Changing an antibody interface against a bacterial carrier domain

An arginine stands out on one helix of this target, a positive side chain with aspartates and a glutamate close around it. The target is a carrier domain-containing protein from Pseudomonadota, and the binder is an antibody Fv with a heavy chain (HC) and a light chain (LC). All structures here are modeled, and every binding outcome is a prediction drawn from the modeled interface, not a measurement.

Target sequence: MTKTKIDVTVIEIIAREAKRPAGEITLNTRLDDLGIDSLKAIVILSELEDILGIEIPNEILGSINTVGDIVVRIDELQTKLQ

Starting Fv: VH: QVQLQQSGAELVKPGASVKLSCKASGYTSEYAKIYWVKQRPGQGLEWIGEITTGYDAINFNEKFKSKATLTVDKSSSTAYMQLSSLTSEDSAVYYCTRMMFLDYWGQGTLVTVSA VL: DIQMTQSPASLSVSVGETVTITCRASENVNNLVAWYQQKQGKSPQLLVYAASKLGDGVPSRFSGSGSGTQYSLKINSLQSEDFGSYYCQHYYKGTITFGGGTKLEIK

Numbering runs sequentially along each chain, without an antibody numbering scheme. Residues marked HC or LC belong to the binder. Each design is made from and compared with the parent, the best design so far, which at first is the starting Fv.

What happens when LC Asp56 changes to Tyr? This CDR-L2 aspartate only grazes target Lys80. Predicted affinity falls sharply, and the parent stays. The new complex cannot be modeled reliably, but a small acid may suit the nearby lysine better than a bulky neutral ring does.

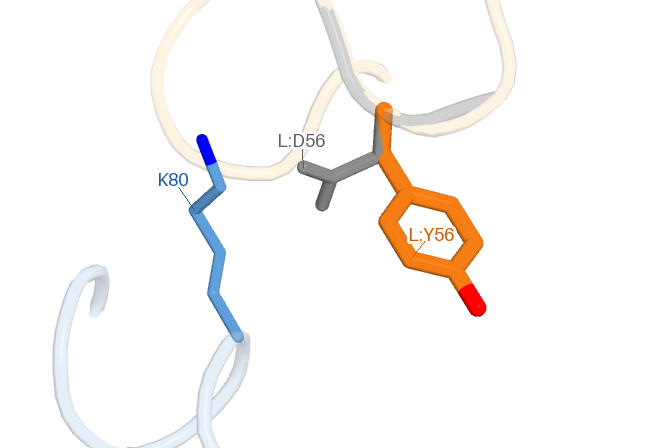
LC Asp56 to Tyr is laid onto the parent's pose near target Lys80, with the old side chain gray, the new one orange and target residues blue. Dashes in these pictures mark polar contacts in a single prediction; the text counts only contacts that most of the models share.

How does HC Thr52 to Gly fare? The threonine, in CDR-H2, makes marginal contact with target Val72. The design underperforms in silico and is dropped. The pose shifts, leaving the glycine just within reach of target Glu55. HC Tyr31 loses target Leu27, and HC Tyr55 loses target Asn28 and Gly68. Glycine's flexibility may loosen a loop that positions these rings.

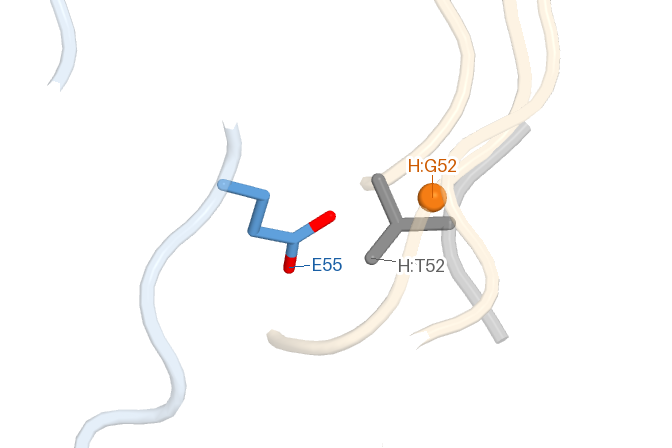
HC Thr52 to Gly is shown with target Glu55, the old binder laid onto the new pose.

What follows from HC Tyr55 to Ala? This CDR-H2 ring lies against target Leu27, Asn28 and Gly68. The predicted effect is strongly negative, so the tyrosine stays. No dependable pose emerges, though a methyl group is probably too small to cover the surface that the ring spans.

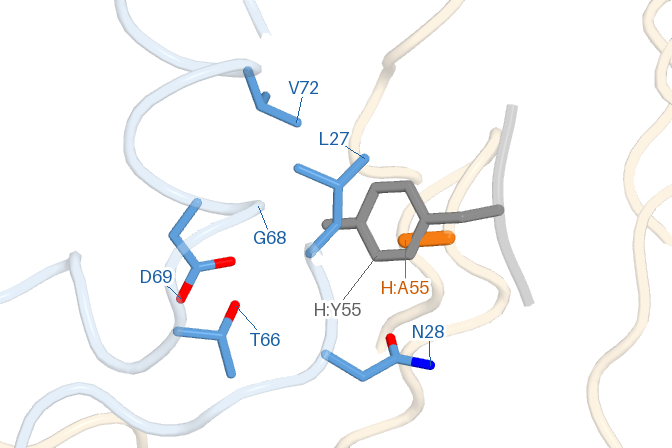
HC Tyr55 to Ala is shown with target Leu27, Asn28, Thr66, Gly68, Asp69 and Val72.

What is the effect of HC Glu30 to Ile? The glutamate, in CDR-H1, forms a salt bridge with target Lys5. Predicted affinity falls, and the change is discarded. Isoleucine rests against target Thr4 instead, a contact that apparently does not repay the lost charge pair.

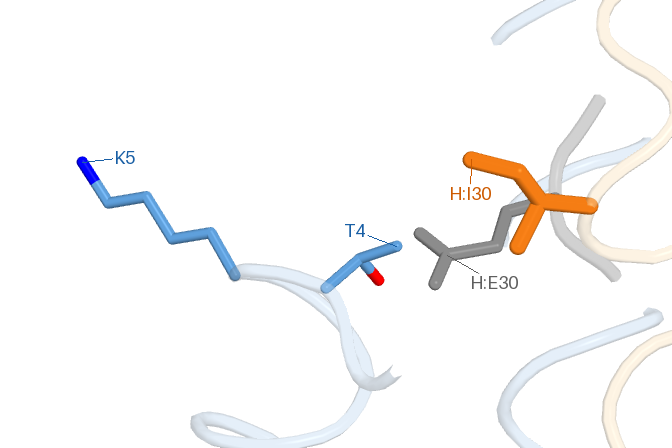
HC Glu30 to Ile is shown with target Thr4 and Lys5.

How do HC Tyr35 to Met and HC Tyr104 to His do together? HC Tyr35, in CDR-H1, hydrogen-bonds to target Arg73, while HC Tyr104, in CDR-H3, has no consistent target contact. The pair underperforms in silico and is set aside, with its pose uncertain. Methionine lacks the hydroxyl that could explain the bond to the arginine, but neither change is tested alone.

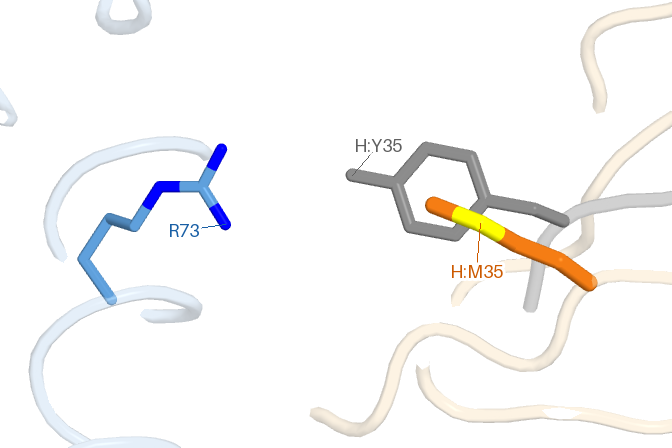
HC Tyr35 to Met is shown with target Arg73.

What about LC Asp56 to Phe? The parent's aspartate still sits at the edge of target Lys80. Predicted affinity falls steeply, and the parent is kept. Again the model finds no trustworthy arrangement. Tyrosine and phenylalanine both remove the charge and add bulk, and either feature could be responsible.

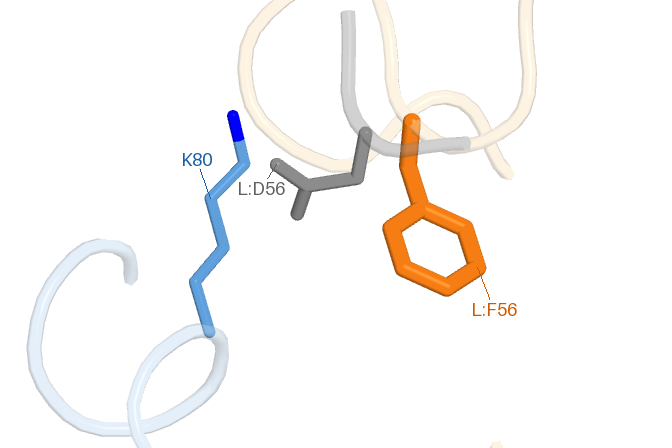
LC Asp56 to Phe is shown with target Lys80.

What does HC Asp56 to Gly do? This aspartate, in CDR-H2, uses its backbone to hydrogen-bond to target Asn28. The predicted effect is negative, and the design is dropped. Its pose is uncertain. Glycine retains the backbone atoms, so the cost may come from a floppier loop.

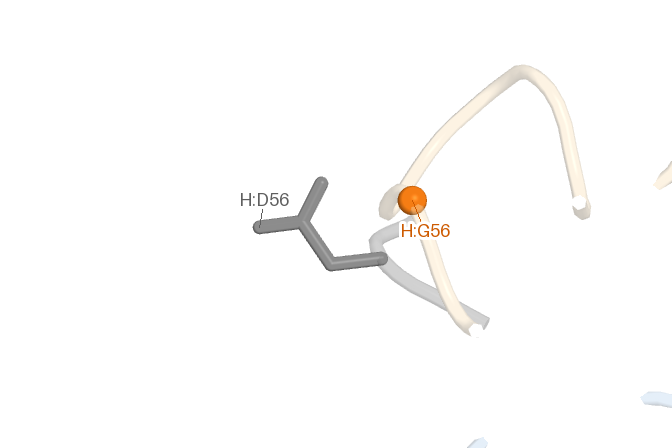
HC Asp56 to Gly is laid onto the parent's pose, with no target residue close enough to be drawn.

What comes of pairing HC Phe101 to Tyr with LC Leu32 to Ala? The CDR-H3 phenylalanine nestles against target Ile60, Arg73 and Glu76, and its backbone hydrogen-bonds to target Lys80. The CDR-L1 leucine contacts target Gly62. Predicted affinity rises, and this design becomes the parent.

HC Tyr101 keeps target Ile60 and Arg73 but loses the other contacts, while LC Ala32 still meets target Gly62. LC Lys93 gains a salt bridge with target Asp32 and a backbone-to-backbone hydrogen bond with target Gly62. The smaller alanine may let the LC settle closer, although this design alone cannot separate the changes.

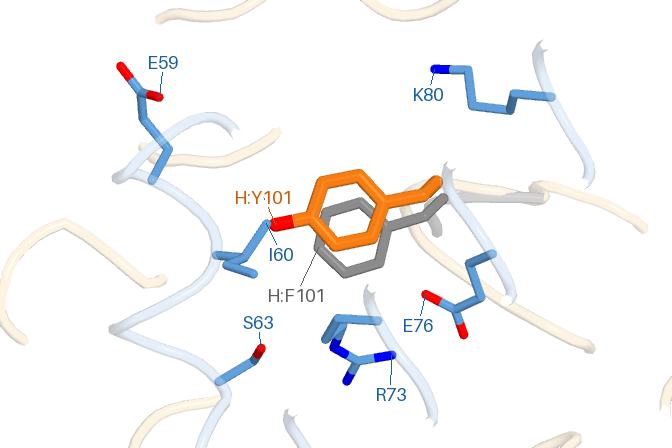
HC Phe101 to Tyr is shown with target Glu59, Ile60, Ser63, Arg73, Glu76 and Lys80.

Where does LC Tyr91 to Ala lead? This CDR-L3 tyrosine leans on target Ser63. The design underperforms the new parent in silico and is not kept. Alanine scarcely reaches the serine, and the bridge between LC Lys93 and target Asp32 disappears. The ring probably both supplies contact and braces its loop.

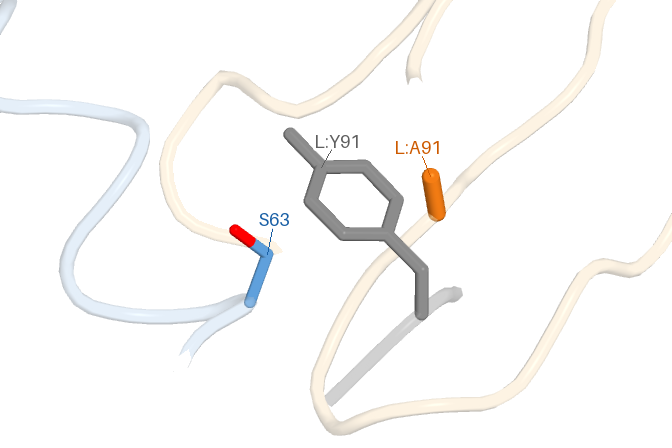
LC Tyr91 to Ala is shown with target Ser63.

How does the interface respond to HC Met99 to Asp? The methionine, in CDR-H3, makes no lasting contact with the target. Predicted affinity falls, so methionine remains. The aspartate presses against target Glu76, where like charges probably repel. HC Lys33 and HC Tyr55 pick up new contacts, but CDR-H2 loses its hold on target Asn28, and HC Tyr101 leaves target Ile60.

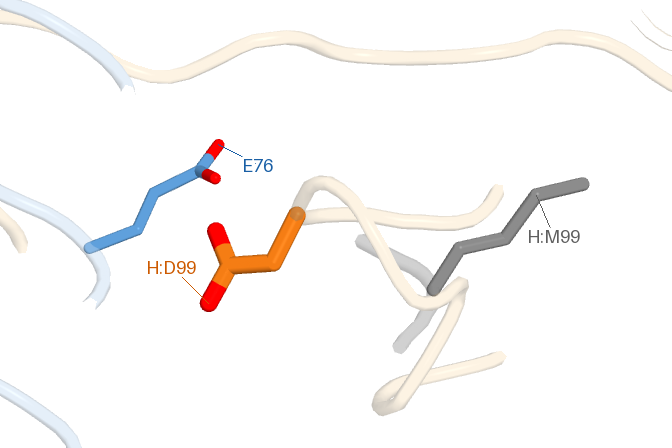
HC Met99 to Asp is shown with target Glu76, the old binder laid onto the new pose.

What happens with LC Tyr92 to Leu? This CDR-L3 ring brushes target Gly62. Predicted affinity is essentially unchanged, and the parent stays. Leucine makes the same faint contact, and HC Tyr101 gains a backbone hydrogen bond to target Lys80. In this parent, the ring seems to offer little that leucine cannot.

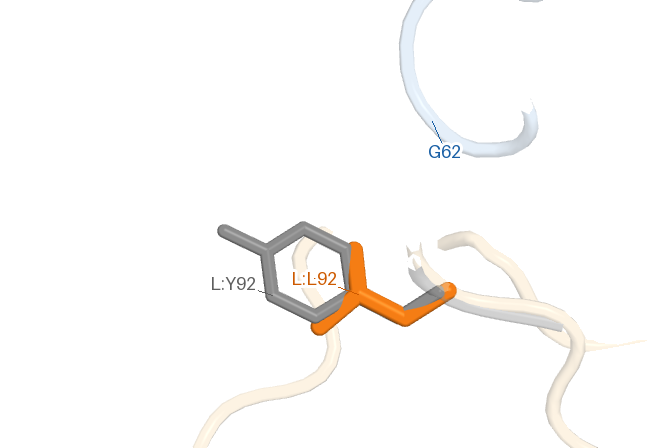
LC Tyr92 to Leu is shown with target Gly62.

What if HC Met99 to Asp and LC Tyr92 to Leu are combined? In the parent, the methionine has no regular target partner and the tyrosine skims target Gly62. The predicted effect is strongly negative, and neither change is kept.

The leucine now sits against target Gly62, and the aspartate again crowds target Glu76. HC Met100 moves onto target Ile60 and Arg73 as HC Tyr101 loses them, and HC Leu102 leaves target Glu76. Repulsion may be rearranging CDR-H3, though it is unclear why the pair costs more than the aspartate alone.

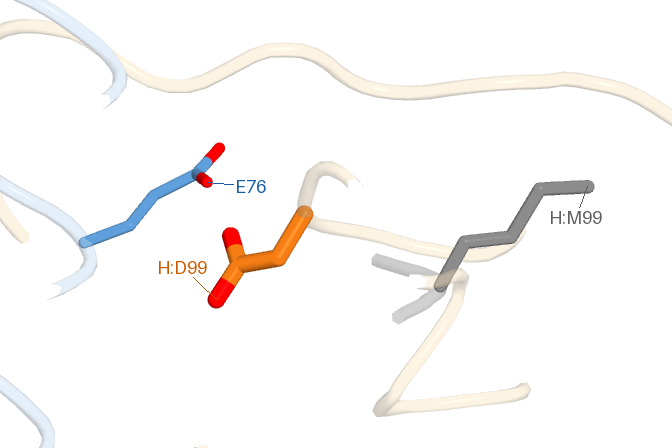
HC Met99 to Asp, from the paired design, is shown with target Glu76, the old binder laid onto the new pose.

How does HC Tyr101 to Phe turn out? The tyrosine lies against target Ile60 and Arg73. This design outperforms the parent by a wide margin in silico and replaces it.

Phenylalanine keeps those contacts, adds target Ser63 and restores the backbone hydrogen bond to target Lys80. HC Thr28 gains a backbone hydrogen bond to target Gln82, and HC Tyr31 extends onto target Val72 and Asp75. The site probably prefers a ring with no hydroxyl to accommodate. Only LC Leu32 to Ala now differs from the start, so the earlier gain appears to have come from that change.

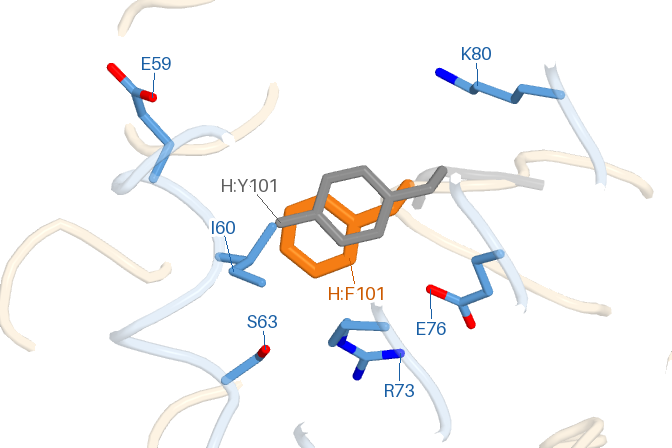
HC Tyr101 to Phe is shown with target Glu59, Ile60, Ser63, Arg73, Glu76 and Lys80.

What results from LC Tyr92 to Met together with LC Lys93 to Ser? In this parent, the tyrosine rests on target Gly62. The neighboring lysine bridges to target Asp32 and shares a backbone hydrogen bond with target Gly62. Predicted affinity falls sharply, and the pair is discarded.

Serine keeps the backbone bond but not the salt bridge, and methionine only grazes the glycine. HC Thr28 also loses target Gln82, and HC Tyr31 loses target Ile6 and Asp75. The missing charge is a plausible cause, but it is not isolated here.

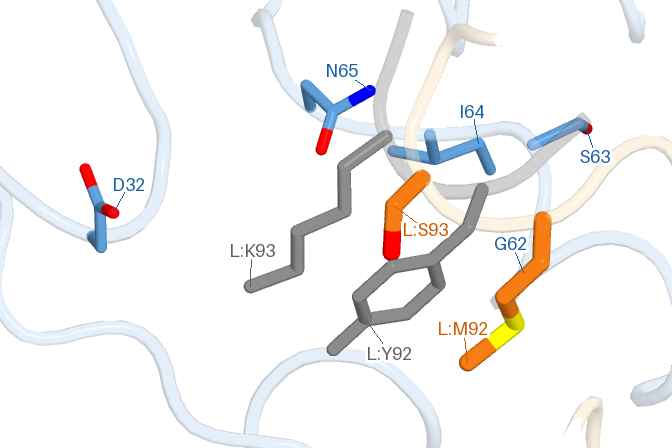
LC Lys93 to Ser and LC Tyr92 to Met are shown with target Asp32, Gly62, Ser63, Ile64 and Asn65.

How do HC Met100 to Ala and LC Tyr92 to Arg compare with the parent? The CDR-H3 methionine lightly touches target Arg73, and the tyrosine covers target Gly62. The design underperforms badly in silico and is dropped.

Alanine makes no persistent contact, and the new arginine hardly meets the glycine. HC contacts with target Gln82, Ile6 and Asn28 vanish too. Either change might disturb how the loops sit together.

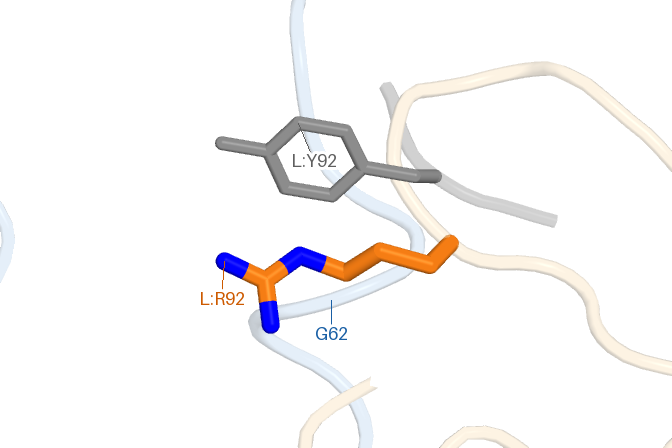
LC Tyr92 to Arg is shown with target Gly62.

What is the outcome of HC Tyr31 to Lys? This CDR-H1 ring spreads over target Ile6, Asp7, Val71, Val72 and Asp75, and hydrogen-bonds to that Asp7. The predicted effect is large and negative, so the parent stands.

Lysine forms a salt bridge with target Asp7 and touches target Leu27, but gives up the other surfaces. Despite some new contacts elsewhere, the hydrogen bonds to target Gln82 and Asn28 are lost. A charge pair seems a poor substitute for a broad ring on this largely hydrophobic patch.

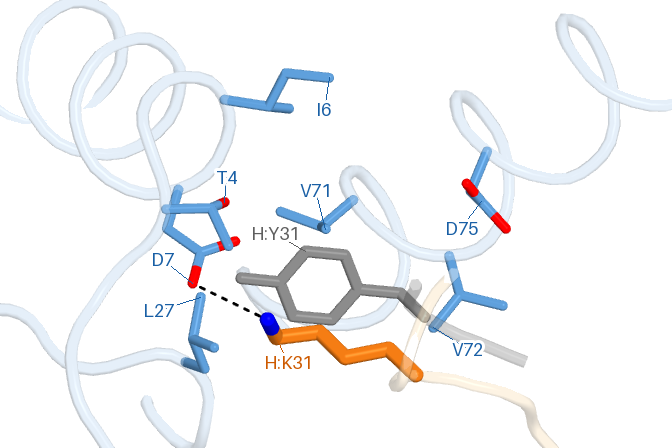
HC Tyr31 to Lys is shown with target Thr4, Ile6, Asp7, Leu27, Val71, Val72 and Asp75.

What do HC Ser29 to Asn and LC Lys53 to His produce? The CDR-H1 serine hydrogen-bonds to target Asp75, and the CDR-L2 lysine lies along target Glu59 in a salt bridge. Predicted affinity falls, and neither change carries forward.

Asparagine hydrogen-bonds to target Asp75 and Thr79, while histidine touches target Glu59 without the bridge. LC Ala32 and LC Tyr92 leave target Gly62 as LC Tyr91 reaches it. The lost charge pair may outweigh the added hydrogen bonding, though the two effects cannot be separated.

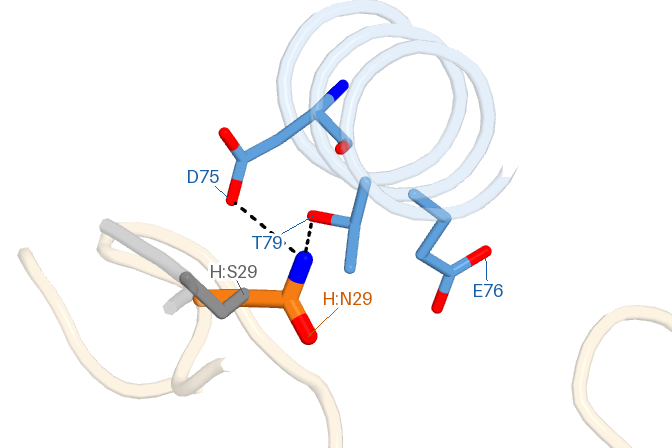
HC Ser29 to Asn is shown with target Asp75, Glu76 and Thr79.

What follows from HC Thr28 to Ile with HC Ala57 to Leu? The CDR-H1 threonine bonds through its backbone to target Gln82, and the CDR-H2 alanine just reaches target Asn28. The pair underperforms in silico, leaving the parent in place.

Isoleucine has no stable target contact. Leucine meets target Leu27, and HC Arg98 gains a salt bridge with target Asp75. However, HC Tyr27, Tyr31 and Tyr55 lose target Thr79, Val72 and Asn28, respectively. Either larger side chain could be nudging these rings out of place.

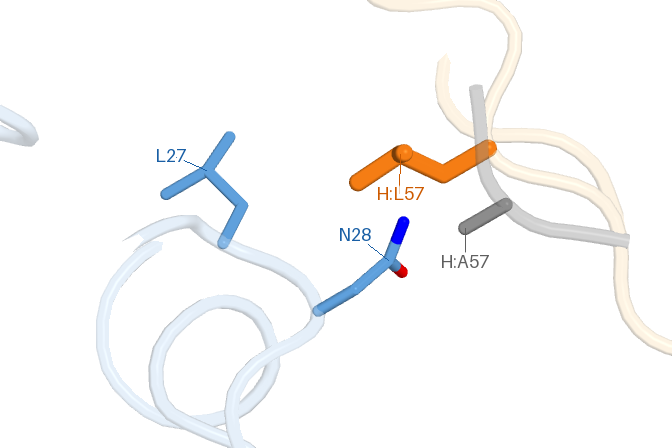
HC Ala57 to Leu is shown with target Leu27 and Asn28.

The best design overall is the starting Fv with only LC Leu32 to Ala. Its predicted affinity is far higher than the start's, and its interface is modeled with confidence.

Final Fv: VH: QVQLQQSGAELVKPGASVKLSCKASGYTSEYAKIYWVKQRPGQGLEWIGEITTGYDAINFNEKFKSKATLTVDKSSSTAYMQLSSLTSEDSAVYYCTRMMFLDYWGQGTLVTVSA VL: DIQMTQSPASLSVSVGETVTITCRASENVNNAVAWYQQKQGKSPQLLVYAASKLGDGVPSRFSGSGSGTQYSLKINSLQSEDFGSYYCQHYYKGTITFGGGTKLEIK

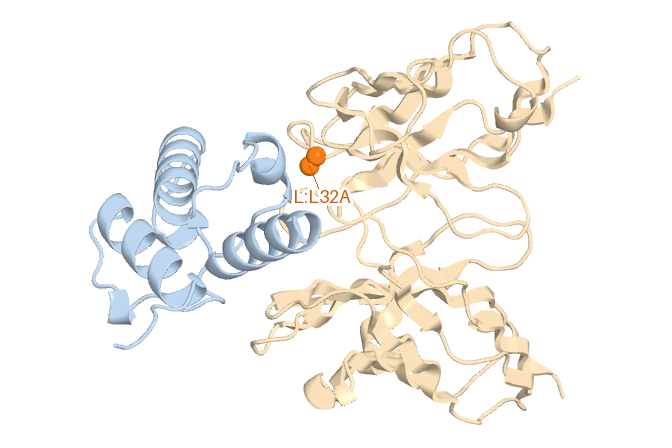
The whole final complex is shown with the target pale blue, the binder pale orange and the side chain that differs from the start as orange spheres.

For this target, the predictions favor aromatic rings at the main contact patches. These are HC Phe101 against target Ile60 and Arg73, HC Tyr31 over target Ile6, Val71 and Val72, HC Tyr55 beside target Leu27 and Gly68, and LC Tyr91 on target Ser63. Near target Gly62, they favor a small side chain at LC position 32.

They also favor matched charges around these patches: HC Glu30 with target Lys5, and LC Asp56 with target Lys80. The bridges from LC Lys93 to target Asp32 and LC Lys53 to target Glu59, and the bond from HC Tyr35 to target Arg73, look useful but are tested only in paired changes. The bridge from HC Lys33 to target Asp69 is untested.

The predictions argue against an acid at HC position 99 beside target Glu76, a ring hydroxyl at HC position 101, aromatics at LC position 56, and glycine at HC positions 52 and 56.